The target was a Roadblock/LAMTOR2 domain-containing protein from Thermococcus.

Target sequence: MAAVDLVMDKILTDMLEIDGVIGTIVVDKDGLVIESAMKKNLDREAIAGVLHELVSAIKLIGDQFGSGELKEAILEYKNARTFVNPIGADYYLIVIGDSELNLGRMKLELRKVLPKLEEMLY

Starting nanobody, numbered sequentially along its chain: EVQLVESGGGLVQPGGSLTLSCAASGFISDMRHAAWYRQAPGKKRELVAGIWPDGDSFYMDSVKGRFTISRDNAKNSVYLQMNSLRAEDTAVYYCAAAFRINGKRQSYWGQGTLVTVSS

Structure prediction before any mutation:
Amino acid sequence: MAAVDLVMDKILTDMLEIDGVIGTIVVDKDGLVIESAMKKNLDREAIAGVLHELVSAIKLIGDQFGSGELKEAILEYKNARTFVNPIGADYYLIVIGDSELNLGRMKLELRKVLPKLEEMLY
Amino acid sequence: EVQLVESGGGLVQPGGSLTLSCAASGFISDMRHAAWYRQAPGKKRELVAGIWPDGDSFYMDSVKGRFTISRDNAKNSVYLQMNSLRAEDTAVYYCAAAFRINGKRQSYWGQGTLVTVSS
């Protein structure tokens, strides 16, 4: 066990205490799960794989319009809200939430968390 | 090669206090994030508290309000102030820290310092 891997797990687990957050997953650019924390028994590998495909397509759309690098993606469903944020060039943070998950609160939290995850991965 | 050396462990009565220190030496960059872990007899090593280069810190629930992690970046040192100690805090305490060496992140463990909380 690498000395700092439990620190990443603590960050992801602490995010579950935010109202509406159901799961947090760090994946690499190939869709492989690096670390995760979940309130529900969800198939994290399946979620990571599907979102990897989605992110790949979204990046191609951005390239087509000259929009620059993907900054964030937010998926809103009737009963769920999902955030996907790049961590550097090689990783993504996925936050799975219910419909109560506050967008502004989550954006503020992501500003604090993403730099810390990047430090741990790079 | 980086070395982390813990000190400050010892025997203390319940309710007492101890300060642990962790000093980095060797050919090193500035210390990045660091953490304290502990391992009680017969148990797995567990995270206790962590601290970022800017001083932001976090604690596991079992020690919140009783322990304080801090750092001195000029000395490449990390500290753990332990107050209101209990018998269940008895463990070997380990420091761990990350460094950037030749553009790559590397992590190191200290060798541990024993804390015994007993009447």

All structures and binding effects described here were computed, not measured.

The first mutant combined Trp52Glu in the binder's CDR2 loop with Arg105Glu in CDR3, and predicted affinity fell sharply. Trp52 had rested against target Val7, Ile11, Lys116, Glu119 and Met120, while Arg105 had touched target Tyr122 and hydrogen-bonded to the Met120 backbone. The mutant could not be placed reliably. Acidic side chains probably suited this partly nonpolar surface poorly, although the two effects could not be separated.

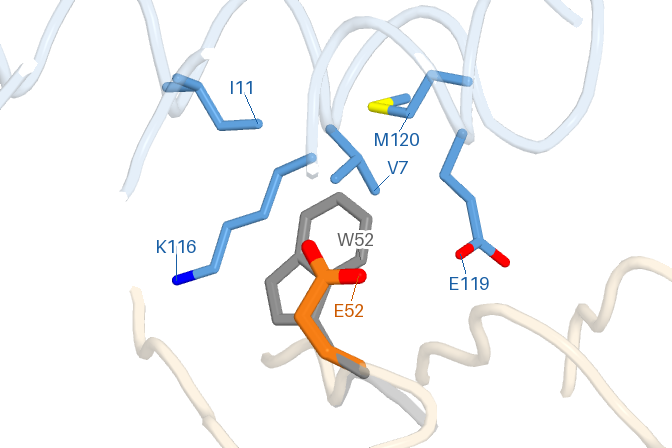
Trp52Glu overlaid on the earlier pose near target Val7, Ile11 and Met120, with the old side chain gray, the new one orange and target residues blue. Dashes in these pictures mark polar contacts in a single prediction; the text follows the consensus of the predictions, so the two can differ.

Pairing His33Asn in CDR1 with Trp52Phe left predicted binding about the same. Asn33 gave up the histidine's contacts with target Val4 and Met120 but formed a backbone hydrogen bond to Glu119. Phe52 kept the tryptophan's partners except target Val7, suggesting that a smaller aromatic ring could cover much of that patch. The starting design remained the running best.

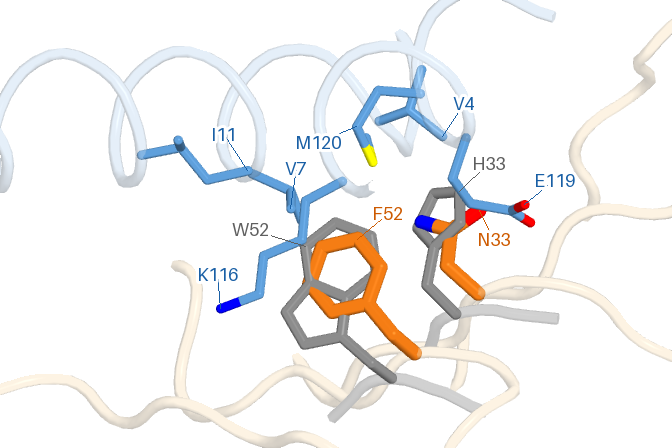
Trp52Phe and His33Asn with target Val4, Val7, Ile11, Lys116, Glu119 and Met120.

Predicted affinity also held level with the CDR1 changes His33Ile and Ala35Tyr, which were not kept. Ile33 lay against target Val7 and Met120, and Tyr35 reached Ala3 and Val7, where alanine had only grazed Val7. These nonpolar gains may have been offset by losses, including the histidine's contacts with target Val4 and Glu119 and the hydrogen bond from binder Arg105 to target Met120.

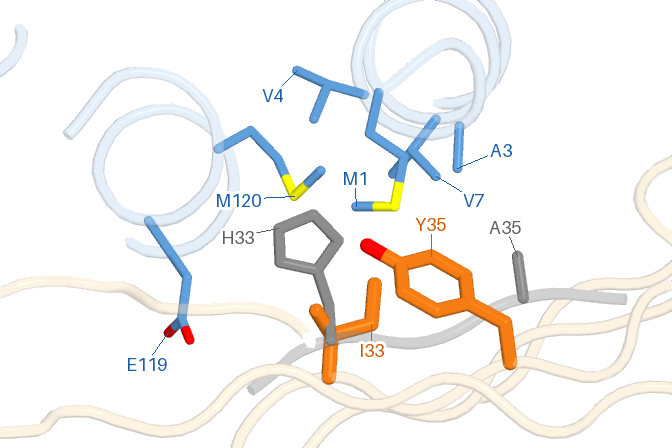
His33Ile and Ala35Tyr with target Ala3, Val4, Val7, Glu119 and Met120.

Asp56Arg in CDR2 made predicted binding much weaker. Asp56 had formed a salt bridge with target Lys116, and no dependable binding geometry emerged for the mutant. Reversing the charge probably replaced that attraction with repulsion.

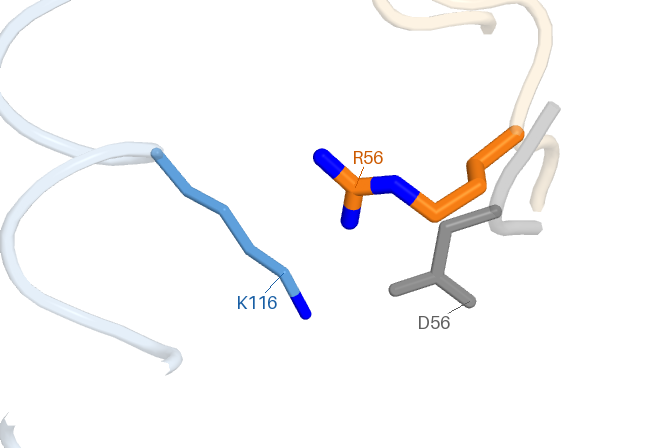
Asp56Arg beside target Lys116.

With Ser29Gly in CDR1 and Pro53Thr in CDR2, predicted affinity rose. Position 29 made no lasting target contact in either form. Pro53 had simply leaned on target Glu119, whereas threonine, which has a hydroxyl and a backbone NH that proline lacks, added side-chain and backbone hydrogen bonds to it. Binder Arg32 lost its salt bridge to that glutamate, while binder Asp56 and Arg105 gained packing against target Lys116 and Leu121, respectively. The new hydrogen bonds offered a plausible explanation, but a contribution from Gly29 could not be excluded. Both changes entered the running best.

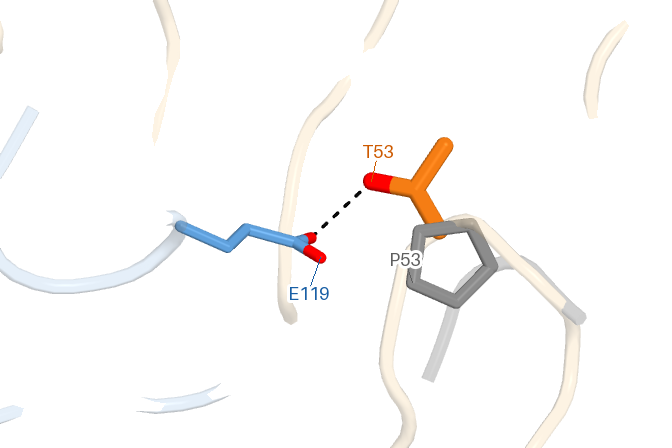
Pro53Thr beside target Glu119.

On this new background, Arg100Ile in CDR3 weakened predicted binding. Arg100 had donated a hydrogen bond to the backbone of target Tyr122, the chain's C-terminal residue. The shorter, nonpolar isoleucine hardly reached it, suggesting that this site needed a long hydrogen-bond donor.

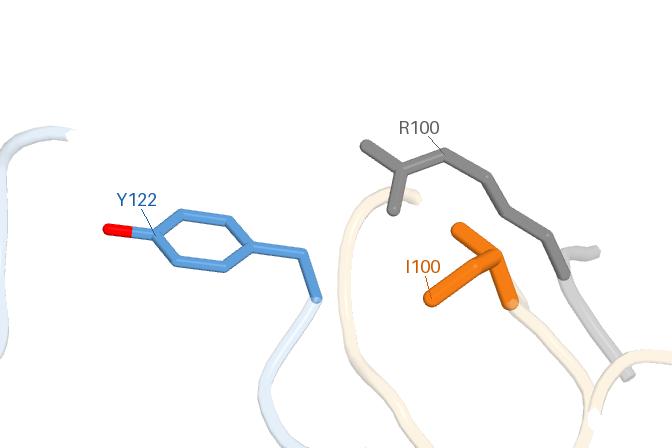
Arg100Ile beside target Tyr122.

Arg105Glu alone caused a large fall in predicted affinity. In the running best, Arg105 had lain along target Leu121 and Tyr122 and hydrogen-bonded to the Leu121 backbone. The mutant's position on the target was uncertain. Glutamate could not donate the same bond, and its charge was probably unwelcome near the target's C-terminus.

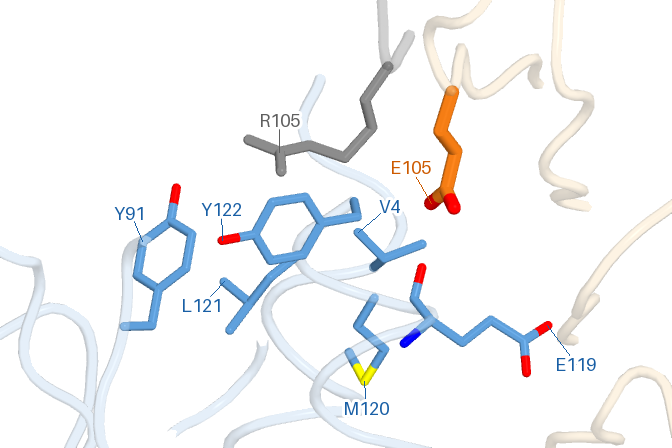
Arg105Glu with target Glu119, Met120, Leu121 and Tyr122.

Predicted binding was weaker for the mutant carrying Arg32His in CDR1 and Thr53Ser. His32 touched target Glu119 but lacked the arginine's hydrogen bond to its backbone. Ser53 preserved the threonine's hydrogen bonds to Glu119 but, without the methyl group, no longer packed against it. Binder Trp52 and Arg105 also lost packing with target Glu119 and Leu121, respectively. Either change could have loosened the fit.

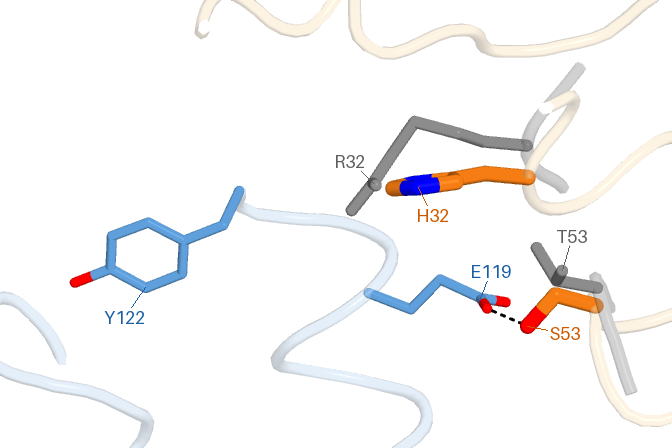
Arg32His and Thr53Ser with target Glu119 and Tyr122.

Ala98Lys in CDR3 made no appreciable difference to predicted affinity and was not retained. Alanine had only brushed target Val4, whereas lysine extended to hydrogen-bond with the Met120 backbone. Losses elsewhere may have cancelled this gain: binder Arg32 lost its hydrogen bond to target Glu119, and binder His33 and Ala96 lost packing with target Glu119 and Ala3, respectively.

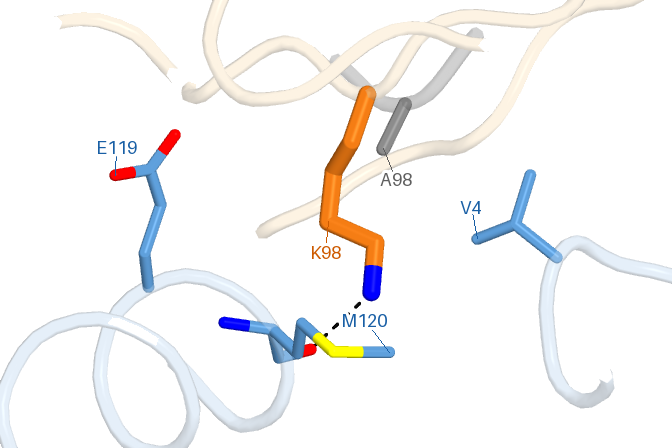
Ala98Lys with target Val4, Glu119 and Met120.

Predicted affinity fell with Thr53Asn. Asparagine made no consistent target contact, forfeiting the threonine's hydrogen bonds and packing with target Glu119. Binder Arg32 exchanged its bond to the Glu119 backbone for a salt bridge, and binder Arg105 lost packing with target Leu121. Polarity alone therefore seemed insufficient at position 53, where the threonine's compact shape probably mattered too.

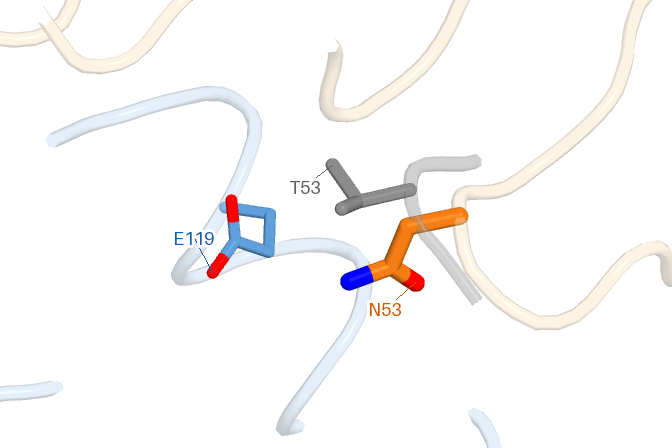
Thr53Asn beside target Glu119.

Tyr59Glu in CDR2 gave stronger predicted binding and joined the running best. Tyrosine had made only marginal contact with target Lys10, and glutamate had no stable target partner. Elsewhere, binder His33 and Trp109 lost packing with target Glu119 and Met1, respectively. The contacts did not explain the improvement.

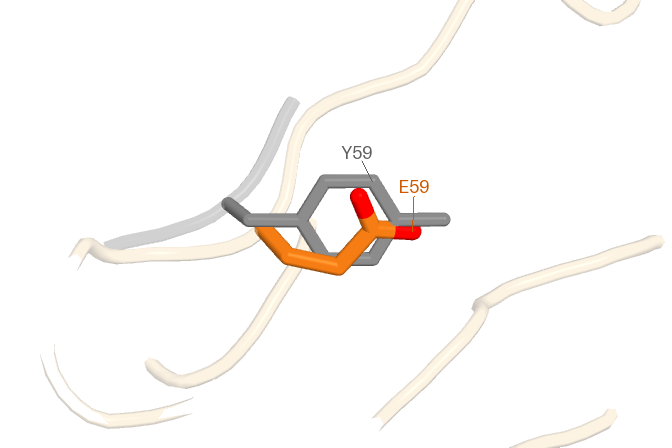
Tyr59Glu, with no target residue near enough to be drawn.

When His33Tyr was combined with Phe58Glu in CDR2, predicted affinity fell steeply. Tyr33 retained the backbone hydrogen bond to target Glu119 and the contact with Met120, but not that with Val4. Phe58 had covered target Val7 and Lys10, whereas Glu58 placed a negative charge near target Asp14. Binder Leu47 and Thr53 also lost packing with target Leu6 and Glu119, respectively. Repulsion and reduced nonpolar contact were likely causes, although neither change was tested alone.

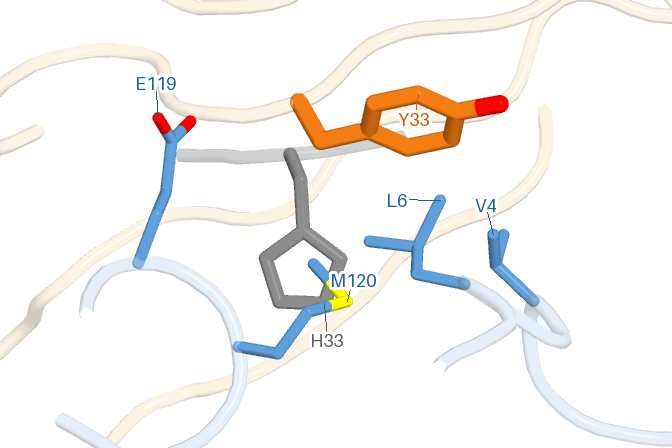
His33Tyr with target Val4, Leu6, Glu119 and Met120.

Phe58Leu together with Ser107Glu in CDR3 strengthened predicted binding, and both changes were carried forward. Leu58 stayed against target Lys10 but no longer reached Val7. Ser107 had scarcely met target Ala3 and Val4, whereas Glu107 hydrogen-bonded to their backbones and packed against Ala3. These residues began a helix, where exposed NH groups generally suit a carboxylate. Binder Trp52 also gained a hydrogen bond to the target Lys116 backbone, while binder Arg32 lost its bond to target Glu119. This mutant alone could not apportion the gain between the changes.

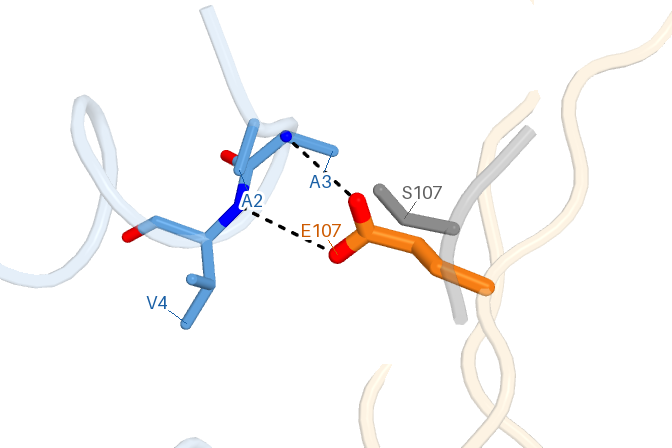
Ser107Glu with target Ala2, Ala3 and Val4.

Glu107Ala then lowered predicted affinity. Alanine lost the hydrogen bonds to the backbone of target Ala3 and Val4 and kept only a glancing contact with Ala3. This single change supported the inference that Glu107 contributed by capping the start of the target helix.

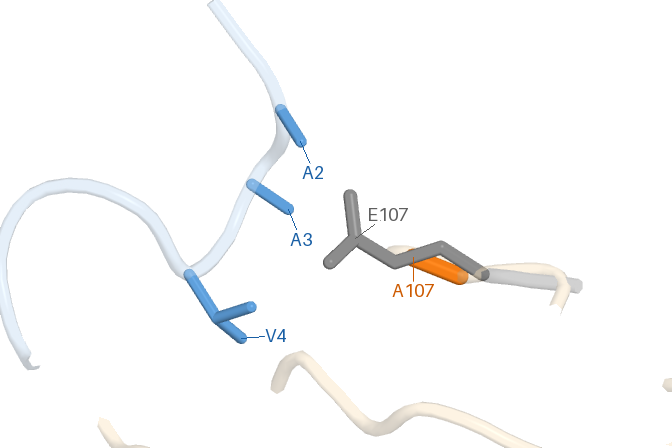
Glu107Ala with target Ala2, Ala3 and Val4.

The mutant bearing Asp56Glu and Arg100Tyr showed weaker predicted binding. Glu56 preserved both the salt bridge and the packing with target Lys116. Tyr100 rested against target Tyr122 without the arginine's hydrogen bond to its backbone, although binder Arg32 gained such a bond. The result resembled that of Arg100Ile, but a cost from the longer acid at position 56 remained possible.

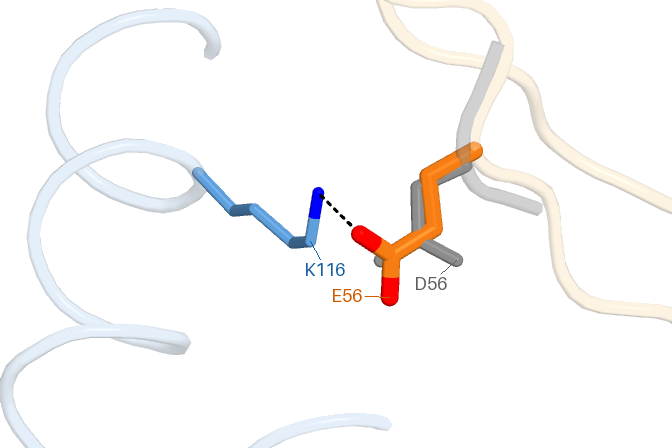
Asp56Glu beside target Lys116.

Predicted binding became far weaker with Trp52Glu and Thr53Lys, and no credible complex was obtained. Trp52 had spanned the target's terminal helices, from Val7 and Ile11 to Lys116, Glu119 and Met120, while Thr53 had hydrogen-bonded to Glu119. Both mutants containing Glu52 thus fared badly, consistent with a need for an aromatic surface there, although each carried a second change.

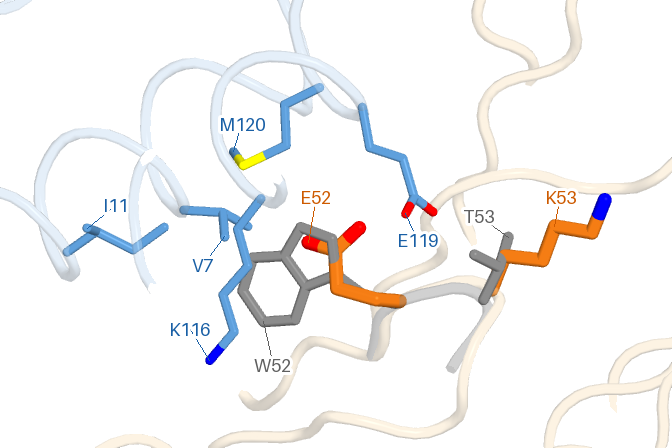
Trp52Glu and Thr53Lys overlaid on the earlier pose, with target Val7, Ile11, Lys116, Glu119 and Met120.

With Arg32Tyr and His33Phe, predicted affinity fell. Tyr32 touched target Glu119 as arginine had. Phe33 lay against target Val4 and Val7 but lost the histidine's Met120 contact and backbone hydrogen bond to Glu119. Binder Trp52 lost its hydrogen bond to target Lys116 and its packing with Glu119, while framework Tyr37 and Arg45 gained contact with target Met1. The binder appeared to engage the target's N-terminus at the expense of the C-terminal helix.

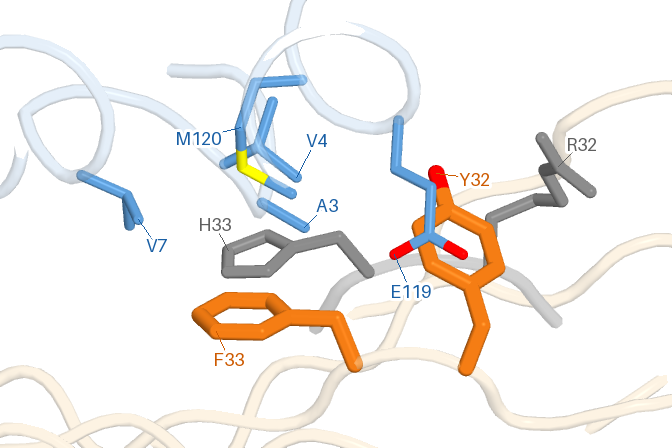
His33Phe and Arg32Tyr with target Ala3, Val4, Val7, Glu119 and Met120.

The best design overall carried Ser29Gly, Pro53Thr, Phe58Leu, Tyr59Glu and Ser107Glu. Its predicted binding was much stronger than that of the starting nanobody, and its interface was modelled with moderate confidence.

Final sequence: EVQLVESGGGLVQPGGSLTLSCAASGFIGDMRHAAWYRQAPGKKRELVAGIWTDGDSLEMDSVKGRFTISRDNAKNSVYLQMNSLRAEDTAVYYCAAAFRINGKRQEYWGQGTLVTVSS

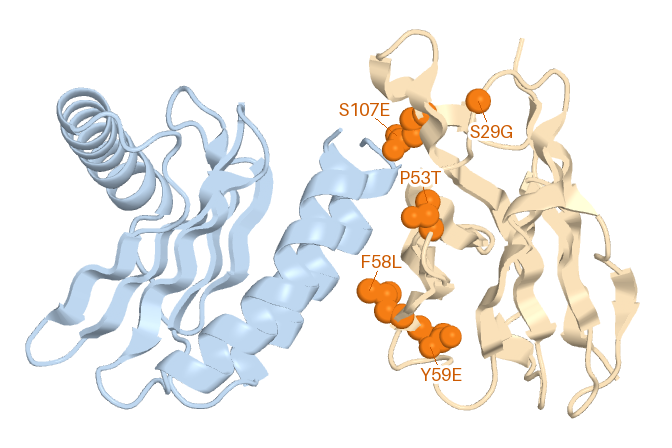
The whole final complex, with the target pale blue, the binder pale orange and side chains that differ from the start shown as orange spheres.

Taken together, the predictions favored a binder that covered the nonpolar surface of the target's terminal helices. An aromatic residue at binder position 52 lay at the center, with tryptophan retained and phenylalanine tolerated in a paired change. Framework Tyr37, Leu47 and Trp109 together covered target Ala3, Leu6 and Val7. A hydrophobic residue at binder position 58 joined Met60 against target Lys10, which also formed a salt bridge with binder Asp61.

Around this core, the predictions favored well-placed polar groups on the binder: threonine at 53 for target Glu119, aspartate at 56 for Lys116, arginines at 100 and 105 for the backbone from Met120 to Tyr122, and glutamate at 107 for the backbone of Ala3 and Val4. Binder Glu59 was favored for reasons the contacts did not reveal, and no mutant replacing Arg32 or His33 improved on the running best.

The predictions argued most clearly against reversing the charge at binder positions 56 or 105, and also against asparagine at 53 and removing the hydrogen bonds made from 100 or 107. Acids at 52 or 58 and larger aromatic rings at 33 were disfavored as well, though only on the evidence of paired changes.